Sequence changes in an antibody Fv against a DUF5615 domain-containing protein

The antibody Fv covered a largely helical surface of its target, a bacterial DUF5615 domain-containing protein, together with a strand near the C-terminus. All structures were predicted by computer, and all outcomes were calculated from their interfaces, not measured.

Target sequence: MKIVLDESVSYGLVEILLRDGHQIVAIANSAASGNADEEVFTRACDSESVLITRDYHLTNPRRYPSEKTGGIIFIRHGNLTSEEEILLVTRFLSTQPHTELRGRLVTLCKDSVRIR

Starting Fv: VH: EVKLHQSGAELVNPGASVKISCKAPGYTSTNQLFEWVKQRPGHGLEWIGEILVYLGITNYNEKFKDKATFTADTSSNTAYMQLSSLTSDDSAVYYCAKQPDMYWGQGTTVTVSS VL: DIELTQSPSSMYASLGERVTITCKASQDINGFLNWFQQKPGKSPKTLIYHASVLKDGVPSRFSGSGSGQDYSLIISSLEFEDMGIYYCLQHNSSKFTFGGGTKLELK

Predicted starting complex, target first:
């Protein structure tokens, strides 16, 4: 699938996603400037990509409706190690063929997955 | 039908170590995550942990973190589990399974003599 | 830890009977539940993943349903080869947990 990564995610995640056959459309930094969140979201909308981010601002449905993207995966919790983050995302995406992500907001926590 | 191939049965002395291999057939899959599971005779299944082979990233069940050590060989798509300081409680059948569909290996019986 | 409670722990059923096995999670697991069958002396075999998706090669008499905390495995018409132990597994968290198993025997 096509993926837009927020630079806030762990670096090793890029390598794993590429090996699993995903297309990384962009790597962007949603925290870099005042309107960086909008730029990241627009990239995901324009390419119909899944956006993967640790930035909670991108979960605001009024500003960033996930329905306009291939889906938004929000990695919640600032205490995750990079290894824990990579495992969490990899495990969730291993189920992707049987889970419809388009237009959904997924929240990944260490101890749970929530899909809206 | 795709199955994981595990190394053969082990008969070992108390206090020794054993290393079990688990090889996926064929080629690189879309997921390189291997699970390890313990089953004692007449008991249910216990999850030992997992390894992401490509990066060597491990996640252990706390119960087994001092018992099991996971390693991997990415070139052969093979995961390994070493069990250390063996006691009679470690006598079990050990399974590997591979995400996403949870393909199971045939199991490896470890018997710790007493 | 997420606990899984399977019911019943064992049961007897007749050929052709509809069998239902349940798995209750201690919290919402969002459909991240697998079902396995283990026949005597054999390794586990995956039947259902993602609560309801039938694995290729598994007979269509098997089905899964459920959401949130409550999940079921259904065998629409029991056959002789279906005897064994059935386990659920949750994979919604960083630690996987199995149910205690349900032993299915012929009456």
């Amino acid at each position: 699938m096509k993926i837009v990564l927020d630079e806030s995610v762990s670096y090793g995640l890029v390598e794993i996603l590429l090996r699993d056959g995903h297309q990384i459309v962009a790597i962007a930094n949603s925290a870099a400037s005042g309107n960086a969140d909008e730029e990241v979201f627009t990239r995901a909308c324009d390419s119909e990509s899944v956006l993967i981010t640790r930035d909670y601002h991108l979960t605001n449905p009024r500003r960033y409706p996930s329905e306009k993207t291939g889906g938004i995966i929000f990695i919640r919790h600032g205490n995750l190690t990079s290894e824990e983050e990579i495992l969490l995302v990899t495990r969730f995406l291993s189920t992707q063929p049987h889970t419809e992500l388009r237009g959904r907001l997924v929240t990944l926590c260490k101890d749970s997955v929530r899909i809206r | 039908e795709v199955k994981l191939h595990q190394s053969g049965a082990e008969l070992v002395n108390p206090g020794a170590s054993v290393k079990i291999s688990c090889k996926a057939p064929g080629y690189t899959s879309t997921n390189q995550l291997f699970e390890w599971v313990k089953q004692r005779p007449g008991h249910g299944l216990e999850w030992i942990g997992e390894i992401l082979v490509y990066l060597g990233i491990t996640n252990y069940n706390e119960k087994f973190k001092d018992k099991a050590t996971f390693t991997a060989d990415t070139s052969s798509n093979t995961a390994y589990m070493q069990l250390s300081s063996l006691t009679s409680d470690d006598s079990a059948v050990y399974y590997c399974a591979k995400q996403p569909d949870m393909y199971w290996g045939q199991g490896t019986t470890v018997t710790v003599s007493s | 830890d997420i606990e899984l409670t399977q019911s019943p722990s064992s049961m007897y059923a007749s050929l052709g009977e509809r069998v239902t096995i349940t798995c209750k999670a201690s919290q919402d697991i969002n459909g991240f539940l697998n079902w396995f069958q283990q026949k005597p002396g054999k390794s586990p075999k995956t039947l259902i993943y993602h609560a309801s998706v039938l694995k290729d090669g598994v007979p269509s008499r098997f089905s899964g349903s459920g959401s949130g905390q409550d999940y079921s495995l259904i065998i629409s018409s029991l056959e002789f080869e279906d005897m064994g132990i059935y386990y659920c597994l949750q994979h919604n968290s960083s630690k996987f947990t199995f149910g205690g198993g349900t032993k299915l025997e012929l009456k």

Numbering is sequential along each chain. Binder residues carry the prefix VH or VL, and residues without one belong to the target. Each mutant was compared with its parent, the best design up to that point.

With VH Y54A and VL S94T introduced, predicted affinity held steady. In CDR-H2, the tyrosine had lain against E15, I16 and R19, whereas alanine reached only R19. In CDR-L3, threonine kept the backbone hydrogen bond to K110 and added contacts with L88 and R91. A loss and a gain may have cancelled, and neither change was kept.

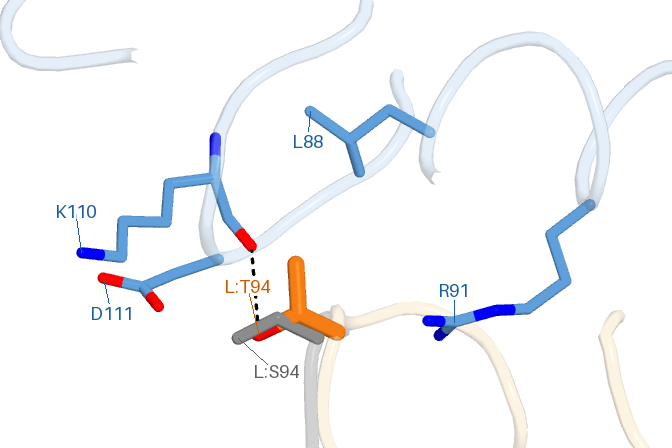
VL S94T is shown near L88, R91, K110 and D111, with the old side chain gray, the new one orange and target residues blue. The close-ups each come from a single predicted structure, whose polar contacts are dashed; only those that persist from model to model count as bonds in the text.

The mutant combining VH L55Y and VL F32R gave a gain in predicted affinity. The CDR-H2 tyrosine preserved leucine's packing against I16 and I86 and added hydrogen bonds to E15 and the G12 backbone. The CDR-L1 arginine stayed against F92, gave up V113 and hydrogen-bonded to T95 and Q96. Both side chains pair a packing surface with a polar tip, which probably suited these mixed sites. The mutant became the parent.

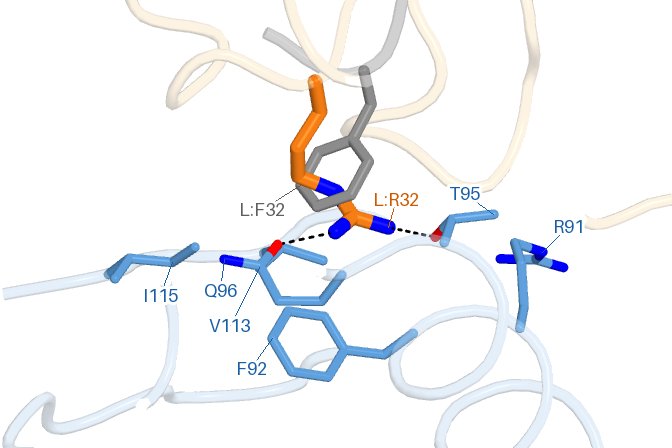
VL F32R is shown with F92, T95, Q96 and V113.

For VH Q99N with VL S94D, computed binding was essentially unchanged. The CDR-H3 asparagine, like glutamine, only grazed target S94 and T95. The aspartate lost serine's hydrogen bond to D111 and rested against K110 instead, apparently an even exchange. The parent was retained.

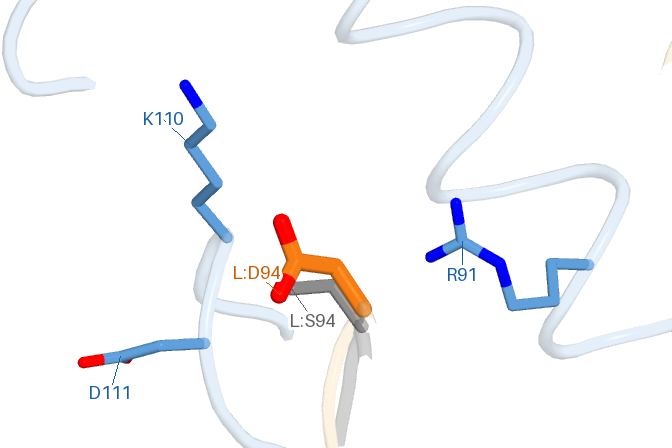
VL S94D is shown with R91, K110 and D111.

The mutant carrying VH N31S and VL N30E outperformed the parent in predicted binding. In CDR-H1, a loosely engaged asparagine gave way to a serine that hydrogen-bonded to D20 through both side chain and backbone. In CDR-L1, glutamate moved a hydrogen bond from the backbone of V113 to that of I115 and lay against R114, whose positive charge may have favored it. Both changes were carried forward.

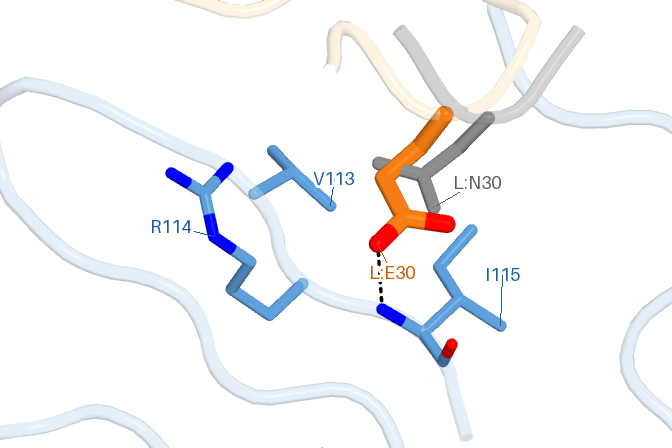
VL N30E is shown with V113, R114 and I115.

In the model, VH T30A and VH Q99L appeared to leave the Fv better at binding the target. Threonine had touched R19, whereas alanine bonded to D20 through its backbone, so the smaller residue may have let CDR-H1 settle differently. Leucine met T95 just as glutamine had, though with a less polar surface. Their effects were not separated, and both entered the parent.

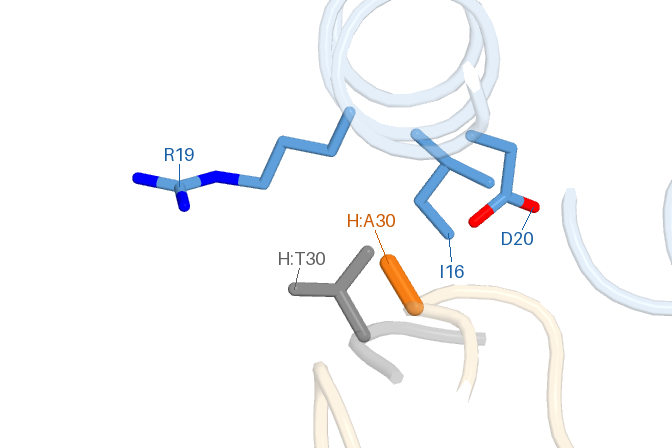
VH T30A is shown with I16, R19 and D20.

With VH I57S and VH T58S introduced into CDR-H2, predicted affinity fell. Isoleucine had covered E83, I86 and L87, a patch that serine scarcely reached, while VH position 58 remained marginal. VH N59 also lost contact with L87. Reduced hydrophobic packing was the likely cost, and the changes were dropped.

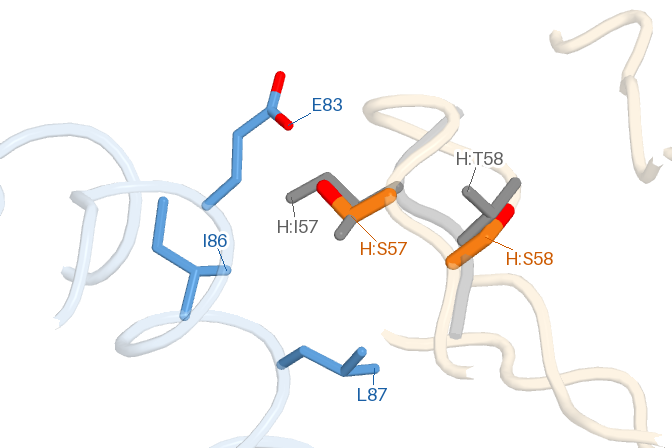
VH I57S and VH T58S are shown with E83, I86 and L87.

Pairing VH N59F with VL N92F produced a loss of predicted affinity. The CDR-H2 phenylalanine touched L87, as asparagine had. The CDR-L3 phenylalanine kept the main-chain pairing with V113 and reached S112, but could not reproduce asparagine's side-chain hydrogen bond to the V113 backbone. Bonds from VL H50 to E100 and VL S93 to R91 also disappeared, suggesting that the added bulk did not repay the polar losses. The parent stood.

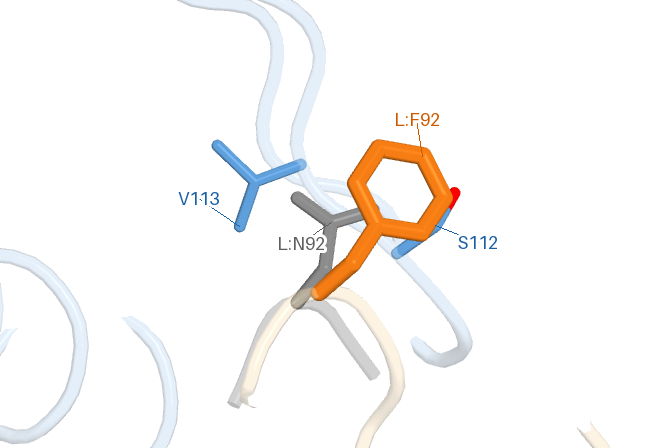
VL N92F is shown with S112 and V113.

The mutant with VH S29Q and VH E50Y fell far short of the parent in modelled binding. In CDR-H2, tyrosine replaced the salt bridge to R91 with packing against L87 and R91, although VH E35 formed a substitute bridge. In CDR-H1, glutamine made no lasting contact where serine had brushed D20, and VH A30 and VH S31 lost their bonds to D20. Disturbance of that loop may have mattered as much as the lost charge. Neither change was kept.

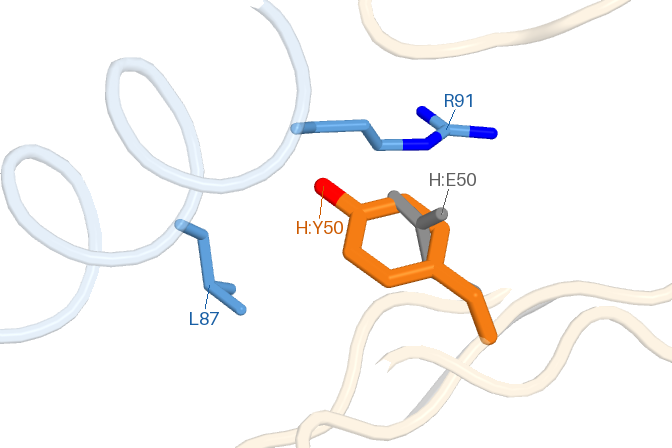
VH E50Y is shown with L87 and R91.

In the model, VL V53Y alone left the Fv better at binding. This CDR-L2 valine had made no stable contact, but tyrosine lay against P97 and E100 and hydrogen-bonded to T99 and E100. Nearby, VL H50 switched from bonding with E100 to packing against it. The longer side chain appeared to extend the interface, and it was carried forward.

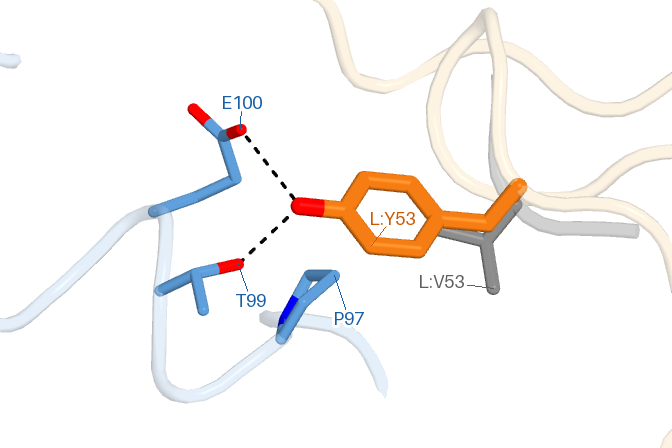
VL V53Y is shown with P97, T99 and E100.

With VL Y53F and VL S94W introduced, predicted affinity stayed level. Phenylalanine retained the ring contacts with P97 and E100 but lacked the hydrogen bonds. Tryptophan, like serine, bonded to R91 and K110, and it also spread over E84, L87 and L88. Either the hydroxyl mattered little or the new packing offset its loss. The parent was unchanged.

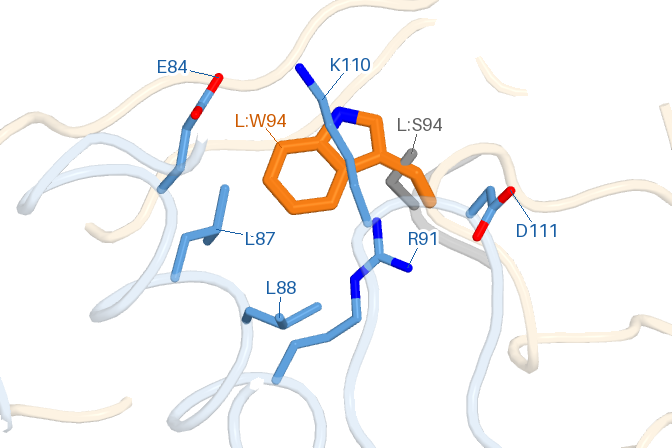
VL S94W is shown with E84, L87, L88, R91 and K110.

The combination of VL R32E and VL Y49M brought a loss of predicted affinity. Glutamate kept arginine's contacts with Q96 and V113 but not those with F92 and T95, and VL Y53 lost its bond to T99. The framework tyrosine had only skimmed P97, and methionine made no persistent contact. The shorter, oppositely charged residue at VL position 32 therefore seemed the likelier cause. Both changes were discarded.

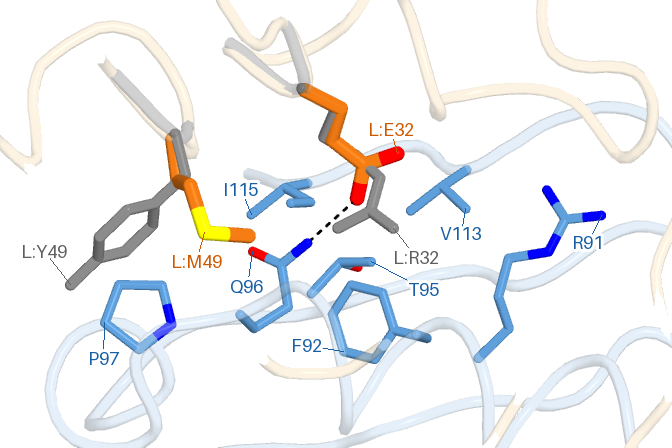
VL R32E and VL Y49M are shown with F92, T95, Q96, P97 and V113.

For VH L33W on its own, computed binding worsened. The CDR-H1 leucine had rested against R91, and tryptophan kept that contact, reached L87 and hydrogen-bonded to T90. However, VH L52 and VH Y54 both lost contact with I16, suggesting that the large ring displaced CDR-H2. Leucine was retained.

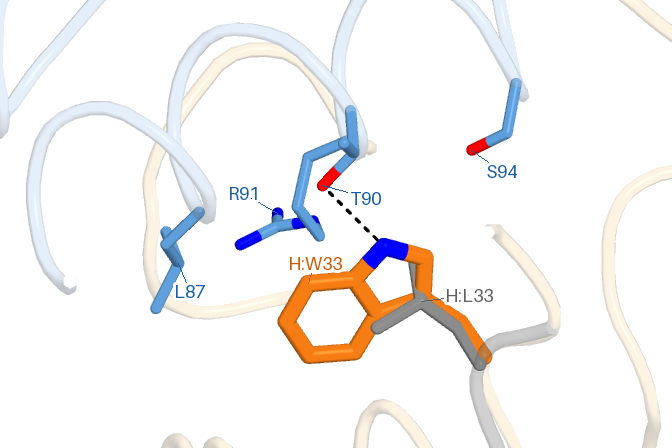
VH L33W is shown with target L87, T90, R91 and S94.

The mutant bearing VH S29Y and VL R32W underperformed the parent by a wide margin in predicted binding. Tyrosine leaned on D20, which serine had hardly reached. Tryptophan packed broadly against F92, T95, Q96, V113 and I115 but lacked arginine's hydrogen bonds to T95 and Q96. Its neighbors VL D28 and VL E30 lost a bond to R114 and packing against I115, respectively, perhaps through crowding, and VH L52 left I16. The mutant was set aside.

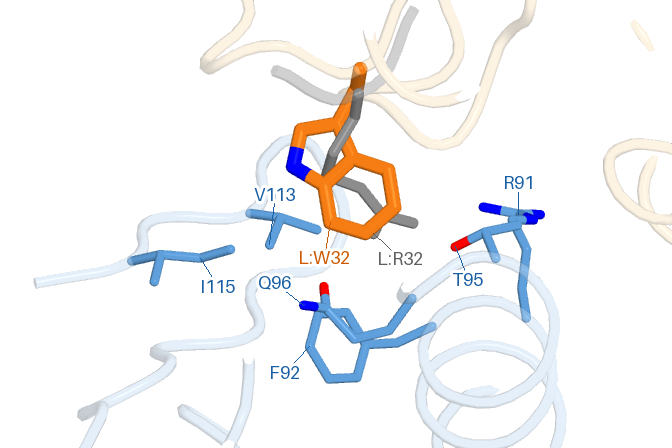
VL R32W is shown with F92, T95, Q96, V113 and I115.

In the model, VL E30M with VL H50W appeared to make the Fv a weaker binder. Methionine still lay against R114 and I115 but lost the hydrogen bond to the I115 backbone, while VL D28 exchanged its backbone bond to R114 for a salt bridge. In CDR-L2, tryptophan touched Q96, P97 and E100, as histidine had. The contacts did not establish which change was responsible, and neither was kept.

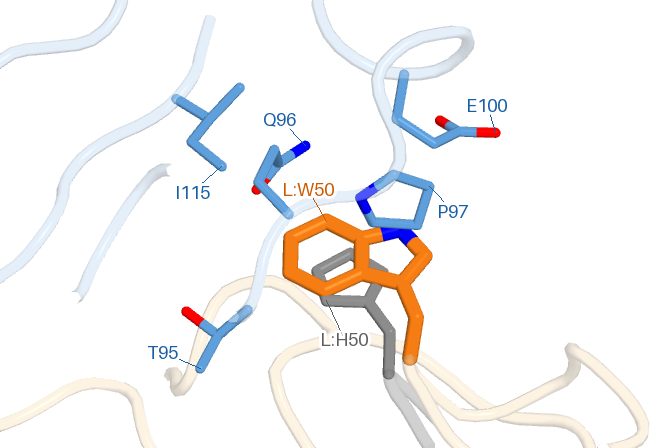
VL H50W is shown with Q96, P97 and E100.

With VH Y54A and VL R32I introduced, predicted affinity declined. Alanine gave up tyrosine's contacts with E15 and I16 and only brushed R19, and the adjacent VH Y55 lost G12. Isoleucine touched V113 alone, leaving F92, T95 and Q96. The earlier mutant containing VH Y54A had matched its parent, which pointed toward the loss of arginine, although that mutant had a different background and second change. The parent stood.

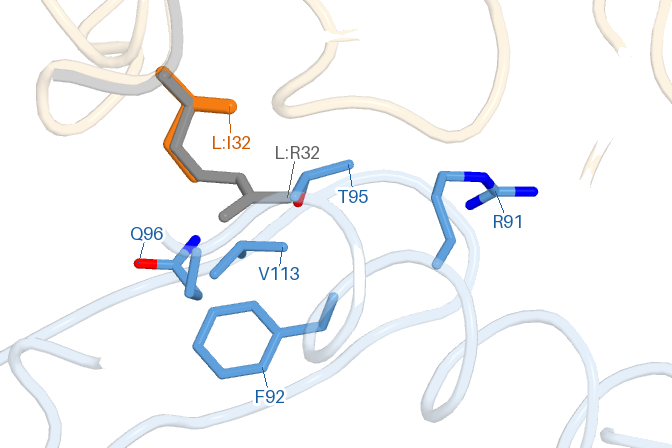
VL R32I is shown with F92, T95, Q96 and V113.

The mutant combining VH E50Q and VL F96N showed parity in predicted affinity. Glutamine lost the salt bridge to R91, while the CDR-L3 asparagine replaced phenylalanine's packing against R91 with a hydrogen bond. The VL H91 backbone also bonded to R91, so neutral partners may have compensated for the missing charge. The changes were not adopted.

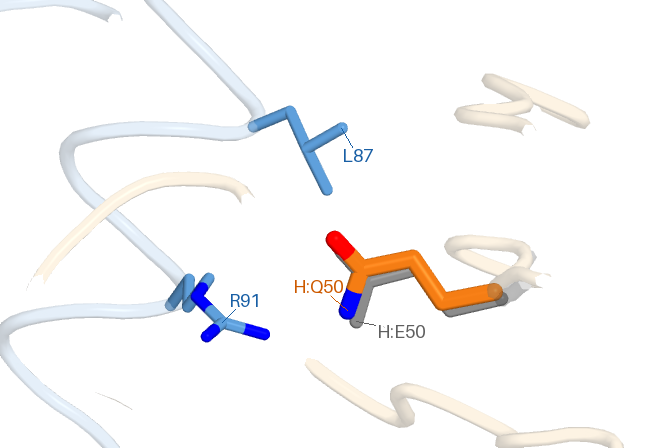
VH E50Q is shown with L87 and R91.

The best design overall carried VH T30A, VH N31S, VH L55Y, VH Q99L, VL N30E, VL F32R and VL V53Y. It was predicted to bind far better than the starting Fv, and its interface was modelled with confidence.

Final Fv: VH: EVKLHQSGAELVNPGASVKISCKAPGYTSASQLFEWVKQRPGHGLEWIGEILVYYGITNYNEKFKDKATFTADTSSNTAYMQLSSLTSDDSAVYYCAKLPDMYWGQGTTVTVSS VL: DIELTQSPSSMYASLGERVTITCKASQDIEGRLNWFQQKPGKSPKTLIYHASYLKDGVPSRFSGSGSGQDYSLIISSLEFEDMGIYYCLQHNSSKFTFGGGTKLELK

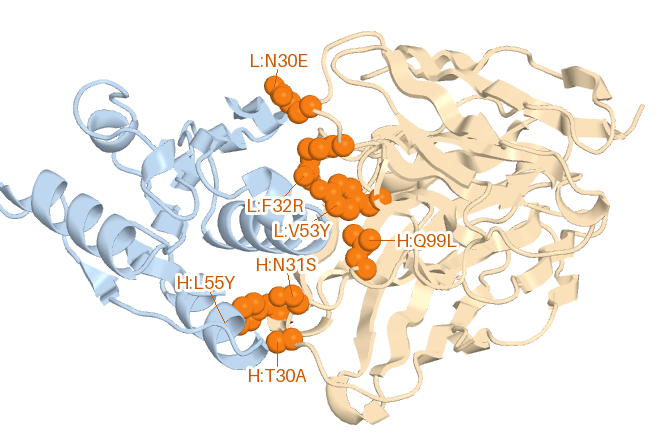
The final complex is shown with the target pale blue, the binder pale orange and side chains that differ from the start as orange spheres.

Taken together, the predictions favored side chains that both packed and hydrogen-bonded, though most changes came in pairs and could not be credited individually. In VL, they favored arginine at position 32 against F92, T95 and Q96, and an aromatic ring at position 53 over P97 and E100, the only gain traced to a single change. Along the target strand, they favored VL E30 and VL N92, polar residues able to bond to its backbone. In VH, they favored small residues at positions 30 and 31 beside D20, tyrosine at 55 near G12 and E15, and hydrophobic residues at 57 over I86 and L87 and, less certainly, at 99 against T95. Target R91 was served by the VH E50 salt bridge or, about equally, by neutral hydrogen-bond partners, and VL position 94 tolerated varied side chains.

The predictions disfavored tryptophan at VH position 33 and every mutant that replaced VL R32, shortened VH I57 or removed side-chain hydrogen bonds to the strand. The largest predicted losses came from mutants that enlarged VH S29 while placing a bulky aromatic residue at VH position 50 or VL position 32.